How does a small protein grip a surface that offers both exposed backbone and a mixed set of side chains? This site on a DUF721 domain-containing protein from Bacteroidota places a strand edge beside a helical face rich in serine and threonine, with nonpolar and charged groups scattered among them. A 75-residue minibinder has to suit both parts at once. All structures and outcomes here are computed predictions, and none has been checked by experiment.

Target sequence: MIDKFKRAIQDASEVLREQAANLGEGAKEKTYQLIEEWLQVFPKLEIYGLEITSFSLAVALSPALEVELKGSHEKFSKERLDEIVHEVRKSPALSSVFTTIRTTYSLHRRTYASLSDPLIVRIRIRLSPEIKVYIGKPVIE

Starting binder: GPIDPLSENYGRMEFILPNGLKVIGETAYDKKKKVWQIYIRIYLNGVFLDDVFEEFDTLEDAHDFFTDYLLDYFQ

The predicted pose of the binder on its target:
Amino acid sequence: MIDKFKRAIQDASEVLREQAANLGEGAKEKTYQLIEEWLQVFPKLEIYGLEITSFSLAVALSPALEVELKGSHEKFSKERLDEIVHEVRKSPALSSVFTTIRTTYSLHRRTYASLSDPLIVRIRIRLSPEIKVYIGKPVIE
Amino acid sequence: GPIDPLSENYGRMEFILPNGLKVIGETAYDKKKKVWQIYIRIYLNGVFLDDVFEEFDTLEDAHDFFTDYLLDYFQ
Repeated sequence: MIDKFKRAIQDASEVLREQAANLGEGAKEKTYQLIEEWLQVFPKLEIYGLEITSFSLAVALSPALEVELKGSHEKFSKERLDEIVHEVRKSPALSSVFTTIRTTYSLHRRTYASLSDPLIVRIRIRLSPEIKVYIGKPVIE
Repeated sequence: GPIDPLSENYGRMEFILPNGLKVIGETAYDKKKKVWQIYIRIYLNGVFLDDVFEEFDTLEDAHDFFTDYLLDYFQ
């Protein structure tokens, strides 16, 4: 599963390094650096039970990375999420992802509603990383 | 908002629950003050409810605040 995106991630990293070397543009350079950092993060997310289901990289006029991941609710108990957040506390990227997931589940439990499958995580990098978490398939875009 | 999206280590966290709750959290590191800033906005069914801004020594504390403040707000 990760294997079908592994080559895409490796190719994207190589293209980004070549683009950054050729063009020393300020705002684009920062965006390329963020994208490259996050390309290293996405394989690590799979270790914690998130599966990449969509991967899109644009490098030309408006660089942007968009990734969608899915997860199973049973892998993300309160105790497990507390453990993950502590384990990754020194990574702003990883801790932001799992803090968002933890808070989402914590508030969902207060609603007493059933958990709709699956967990969906969408991450977009354009100027800065944006992490959106959904329980169940989103009904609002 | 109170956090500049061009700030160091800027990040944005968002979630939407089926009951219409939407929460947006923004974090960034302020190099001058040497603190992590967090700004939280809360919406219900598209209507703004409230916001809060706080500063912490560590990102871990800011992330814990994100969870704990919202749990307290909706208790």

Each trial alters the baseline, meaning the best binder so far.

## Position 71

The binder's helical L71 rests against target S106 and R110, with a backbone hydrogen bond to R110. True or false: L71→I is predicted to favor binding?

True, and I71 enters the baseline. It keeps only the S106 contact, but the binder's H63 and T67 gain contacts with target R102, and its L70 reaches target T103. The differently branched side chain may let the helix settle better.

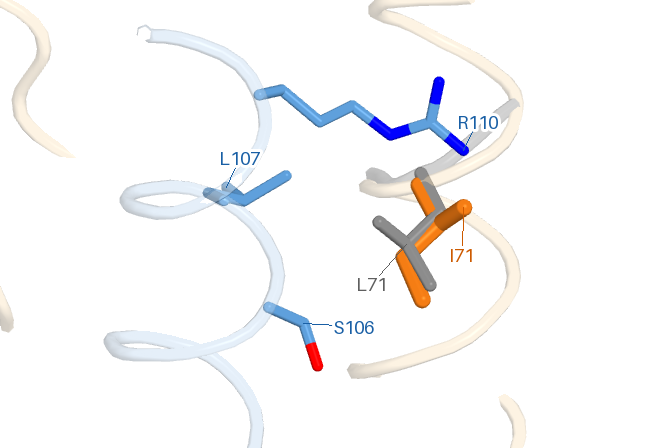
L71→I, with the old side chain gray, the new one orange, and target S106, L107 and R110 blue. Each close-up shows one of several predicted models, with close polar atoms joined by dashes; only those that persist from model to model count as bonds in the text.

## Position 12

R12, in the binder's first strand, pairs through its backbone with target P129 and I131 and lies against E130. After R12→E, is the binder expected to bind more or less avidly?

Far less avidly, the prediction suggests, so R12 stays. The variant cannot be placed reliably on the target. A negative charge beside target E130 probably causes repulsion just where the strands meet.

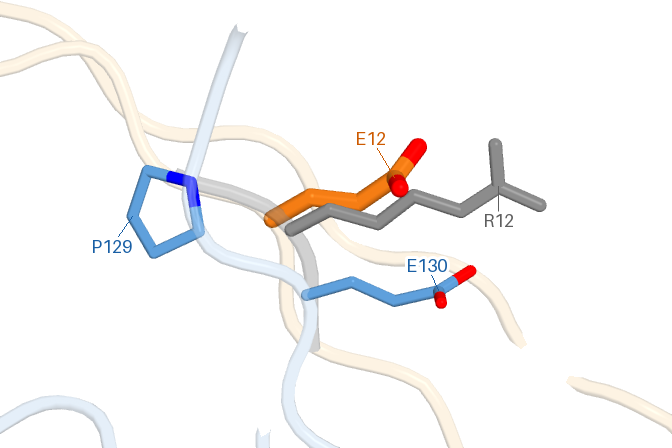
R12→E beside target P129 and E130.

## Positions 17 and 75

The binder's first-strand L17 touches target L107 and H108, while its terminal Q75 grazes target R110. In which direction does L17→K + Q75→A shift predicted affinity?

Steeply downward, and neither replacement is kept. K17 only brushes target T111, and A75 has no lasting partner. Binder E60 gains a contact with target H86, but backbone hydrogen bonds to target P129, I131 and V133 disappear. A charge near target L107 may dislodge the strand, although this trial cannot separate the replacements.

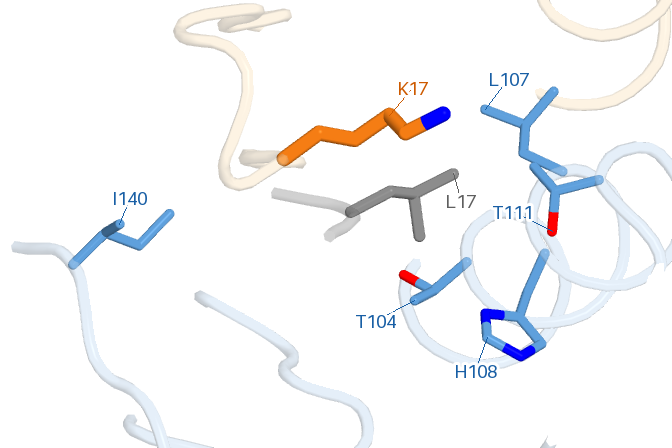
L17→K among target T104, L107, H108 and T111.

## Positions 12 and 15

Along the binder's first strand, R12 adjoins target E130, and F15 covers target T103, T104, L107 and V133. In your opinion, does R12→K + F15→I push computed affinity up or down?

Up, and both are carried forward. K12 preserves arginine's contacts, I15 retains all but V133, and binder I16 now meets target Y134. Keeping the positive charge while trimming a bulky ring may seat the strand better, but neither replacement can be credited alone.

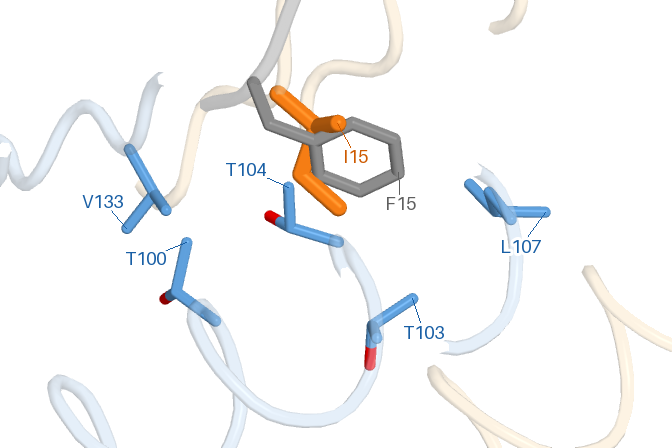
F15→I with target T103, T104, L107 and V133.

## Position 11

G11, also in the binder's first strand, scarcely reaches target P129. Does G11→I improve predicted recognition of the target?

Yes, modelled recognition improves, and I11 joins the baseline. It lies against target P92 and S96. Binder W36 also gains P92, while binder M13 lets go of target T99. Isoleucine plausibly fills space that glycine leaves empty, and its branching suits a strand.

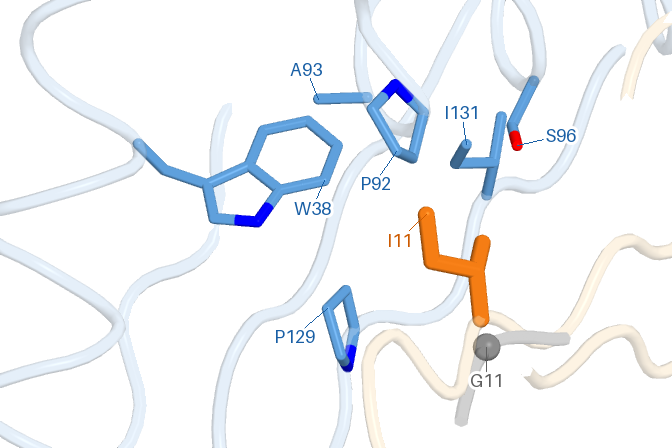
G11→I near target P92, S96 and P129.

## Tyrosine at position 60

E60, on the binder's helix, hydrogen-bonds to target H86 and leans on R89. True or false: E60→Y is expected to favor binding?

False; predicted binding is about the same, and E60 stays. Tyrosine touches target V85, H86 and R89 but lacks the hydrogen bond, so gain and loss may cancel.

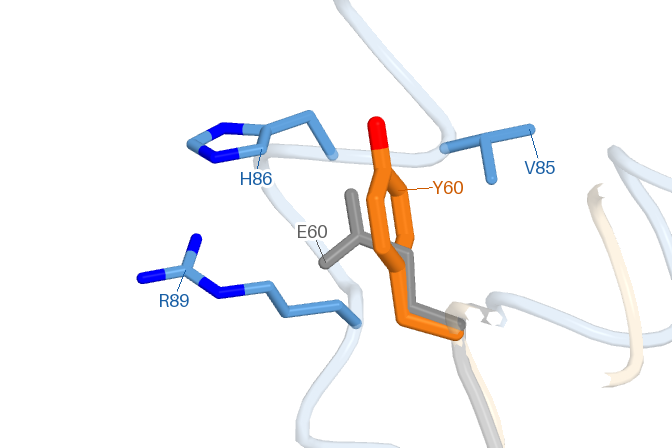
E60→Y beside target V85, H86 and R89.

## Position 9

The binder's loop residue N9 sits against target P92. After N9→H, is modelled binding more or less avid?

Apparently neither, so the baseline keeps N9. Histidine only skims P92, which suggests that this loop contact contributes little.

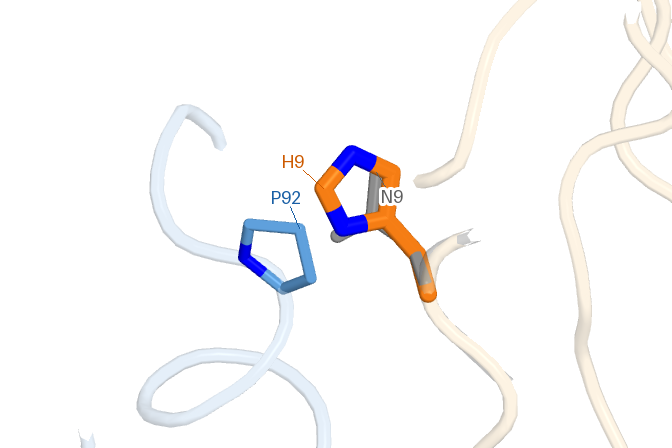
N9→H next to target P92.

## Position 74

F74, at the end of the binder's helix, contacts target L107. Can you predict which way F74→I shifts affinity?

Neither way; computed affinity is essentially level, and F74 remains. Isoleucine meets target L107 and R110. Elsewhere, binder I15 gains target T100, while binder T67 loses its packing against target R102. An aromatic ring seems unnecessary here.

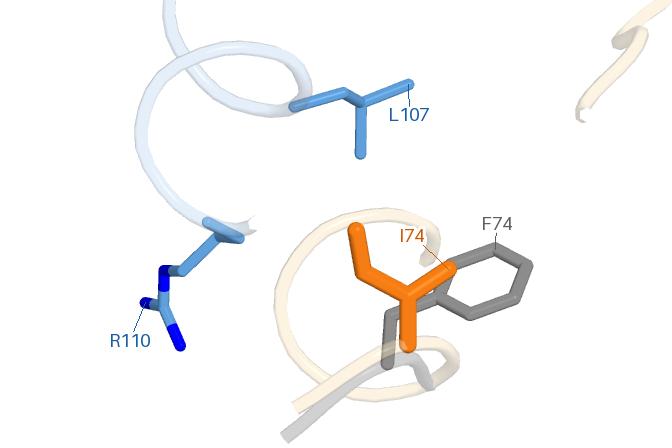
F74→I with target L107 and R110.

## Threonine at position 60

Binder E60 still engages target H86 and R89. Would you say E60→T pushes predicted affinity up or down?

Neither direction, it seems, and the baseline holds. Threonine hardly reaches R89. New hydrogen bonds link binder I16 to target V133 and binder H63 to target S95, while some contacts with target R102 fade. Glutamate's bond to H86 looks dispensable.

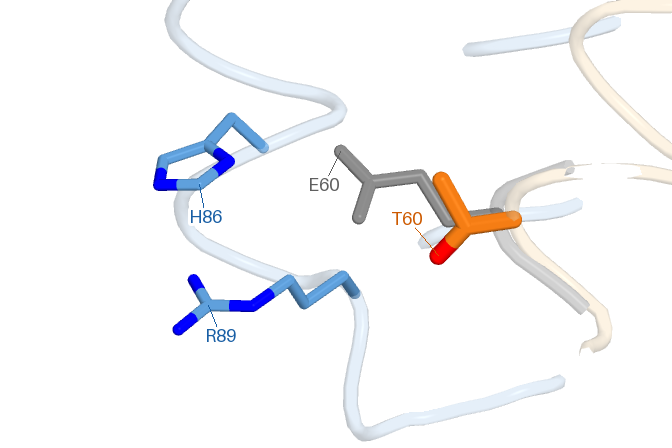
E60→T near target H86 and R89.

## Positions 11 and 12

Binder I11 rests on target P92 and S96, and in this baseline its neighbor K12 forms a salt bridge with target E130. Does I11→A + K12→M confer better modelled recognition?

No, predicted recognition worsens, and the pair is dropped. A11 makes only glancing contact with target S96 and P129. M12 maintains the backbone pairing but cannot form the salt bridge. Target S96 also loses contacts with binder M13 and H63, and target P92 loses binder W36. Reduced bulk, the missing charge or both could be responsible.

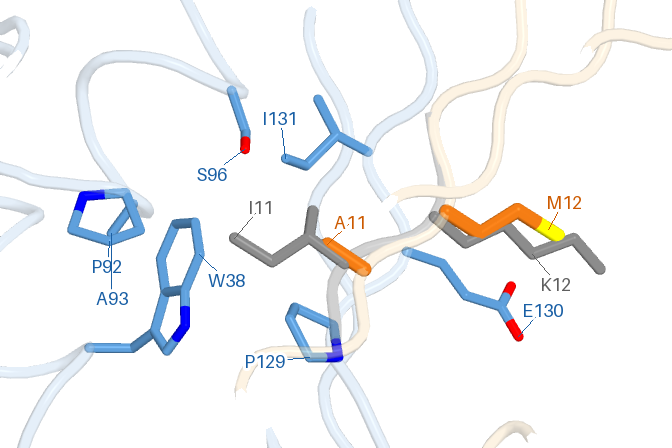
I11→A + K12→M with target P92, S96, P129, E130 and I131.

## Positions 60 and 70

On the binder's helix, E60 meets target H86 and R89, and L70 meets target T103 and L107. True or false: E60→Q + L70→F would favor binding in the prediction?

False; expected binding hardly changes, and neither is adopted. Q60 keeps only R89, while F70 has leucine's partners. Binder I15, V23 and F74 gain contacts, but binder I71 leaves target S106. The interface appears to accommodate the ring without a net benefit from the pair.

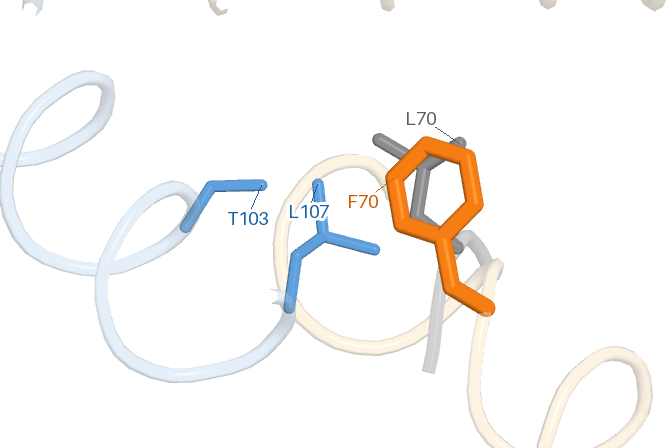
L70→F against target T103 and L107.

## Position 17

The binder's strand residue L17 lies on target L107 and H108. After L17→S, should we expect more or less avid binding?

Apparently neither; computed binding looks unchanged, and L17 stays. Serine has no persistent target contact, while binder M13 regains target T99. The earlier drop with L17→K + Q75→A therefore probably reflects something beyond losing leucine, perhaps lysine's charge.

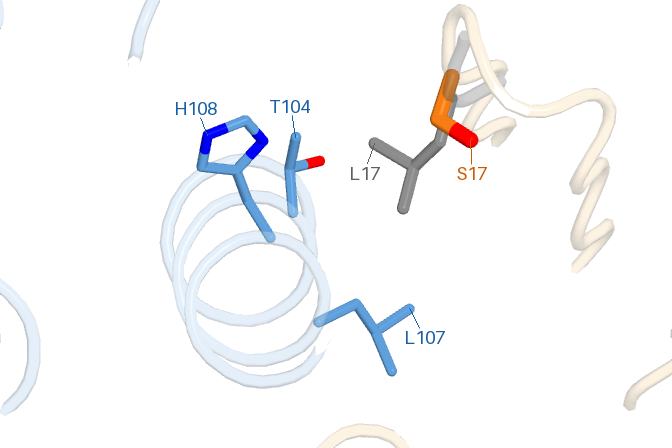
L17→S near target T104, L107 and H108.

## Position 21

L21 reaches target L107 from the binder's second strand. In which direction do you predict L21→I moves affinity?

Neither; modelled affinity stays much the same, and L21 is retained. Isoleucine no longer touches the target consistently, so this contact is probably peripheral.

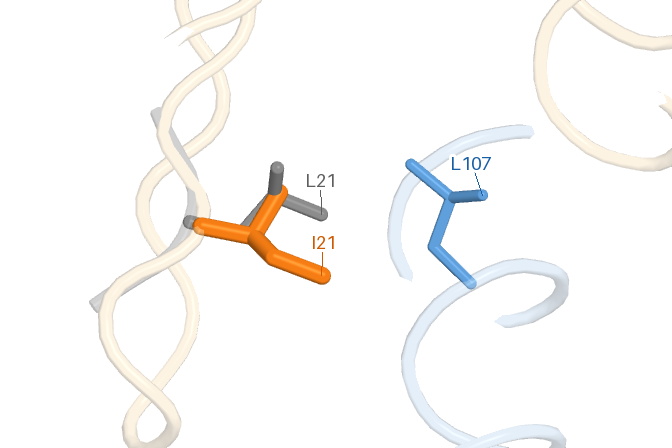
L21→I beside target L107.

## Position 5

P5, in a binder loop, has a backbone hydrogen bond with target S128. What is your view: does P5→E push expected affinity up or down?

Neither, it seems, so P5 stays. Glutamate loses the bond and just grazes target L127 and S128. That hydrogen bond presumably adds little.

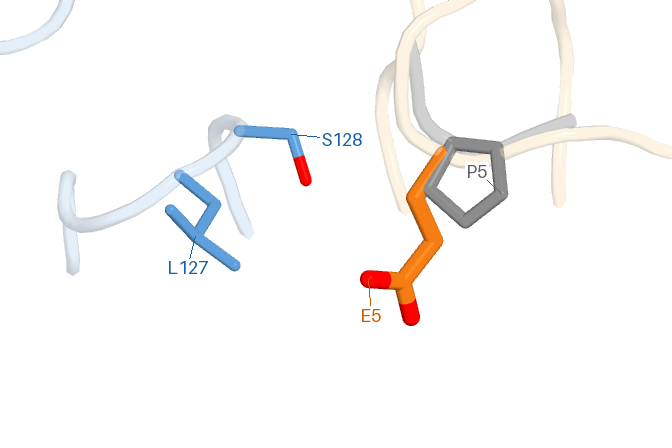
P5→E near target L127 and S128.

## Positions 63 and 71

The binder's helical H63 nestles against target S95, S96 and T99, hydrogen-bonds to S96 and T99, and has a backbone hydrogen bond with R102. Binder I71 touches target S106. Does H63→Y + I71→L improve computed recognition?

No, recognition is predicted to worsen, and both are set aside. Y63 keeps the packing but none of those hydrogen bonds, while L71 recovers target R110. Binder I16 gains a backbone bond to target V133, but binder W36, E60 and T67 lose interactions. Tyrosine may fit these hydroxyl groups poorly, yet the trial also undoes the favorable L71→I, so the cause is not isolated.

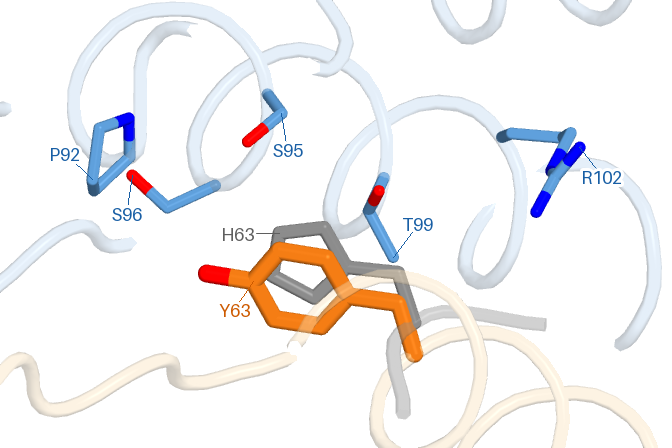
H63→Y among target S95, S96, T99 and R102.

## Position 66

F66, on the binder's helix, presses against target T103. True or false: relative to the baseline, F66→Q is predicted to favor binding?

False; it is predicted to disfavor binding, and F66 remains. Glutamine hydrogen-bonds to T103, and binder I15 gains target T100. The new bond probably cannot repay the lost nonpolar packing and the cost of taking an amide out of water.

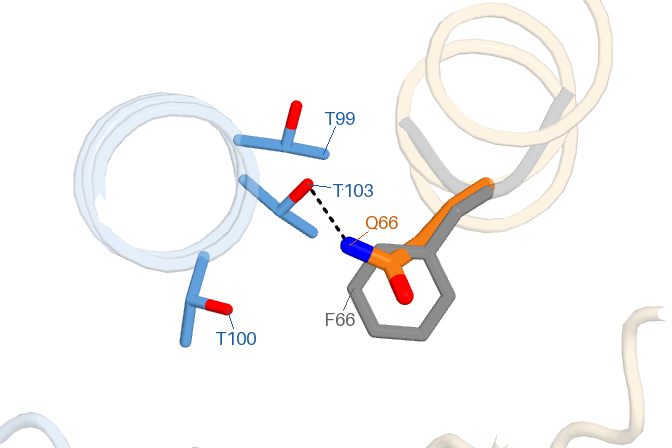
F66→Q with target T99, T100 and T103.

## What does this target want from a binder?

The best design carries G11→I + R12→K + F15→I + L71→I and is predicted to bind far better than the start.

Its sequence: GPIDPLSENYIKMEIILPNGLKVIGETAYDKKKKVWQIYIRIYLNGVFLDDVFEEFDTLEDAHDFFTDYLIDYFQ

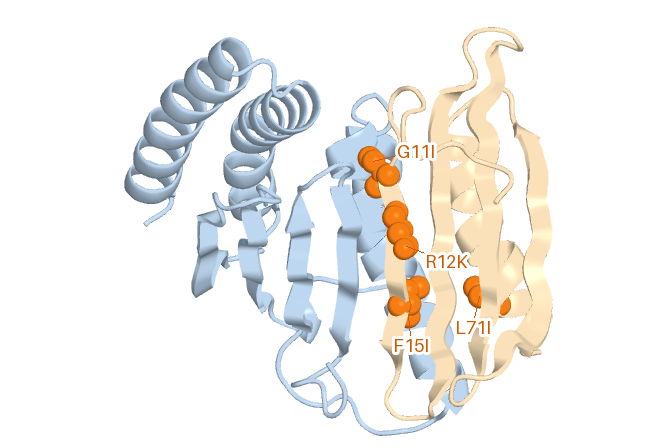
The whole complex, with the target pale blue, the binder pale orange, and side chains that differ from the start as orange spheres.

The predictions favor a binder strand whose positions 12 and 14 pair with the backbone of target P129, I131 and V133. They favor a positive side chain at binder position 12, beside target E130, and a branched nonpolar one at 11, against target P92 and S96. Isoleucine at 15 does well in combination with lysine at 12.

On the binder's helix, the favored arrangement has histidine at 63 bonding to target S96 and T99, phenylalanine at 66 on target T103, a nonpolar residue at 70, and isoleucine rather than leucine at 71. Binder positions 5, 9, 21, 60 and 74 tolerate the replacements tried, and 17 accepts serine.

The predictions argue most clearly against a negative charge at binder position 12, and also against a polar amide at 66. Lysine at 17, alanine at 11, methionine at 12 and tyrosine at 63 deserve caution, though each appears only alongside another replacement.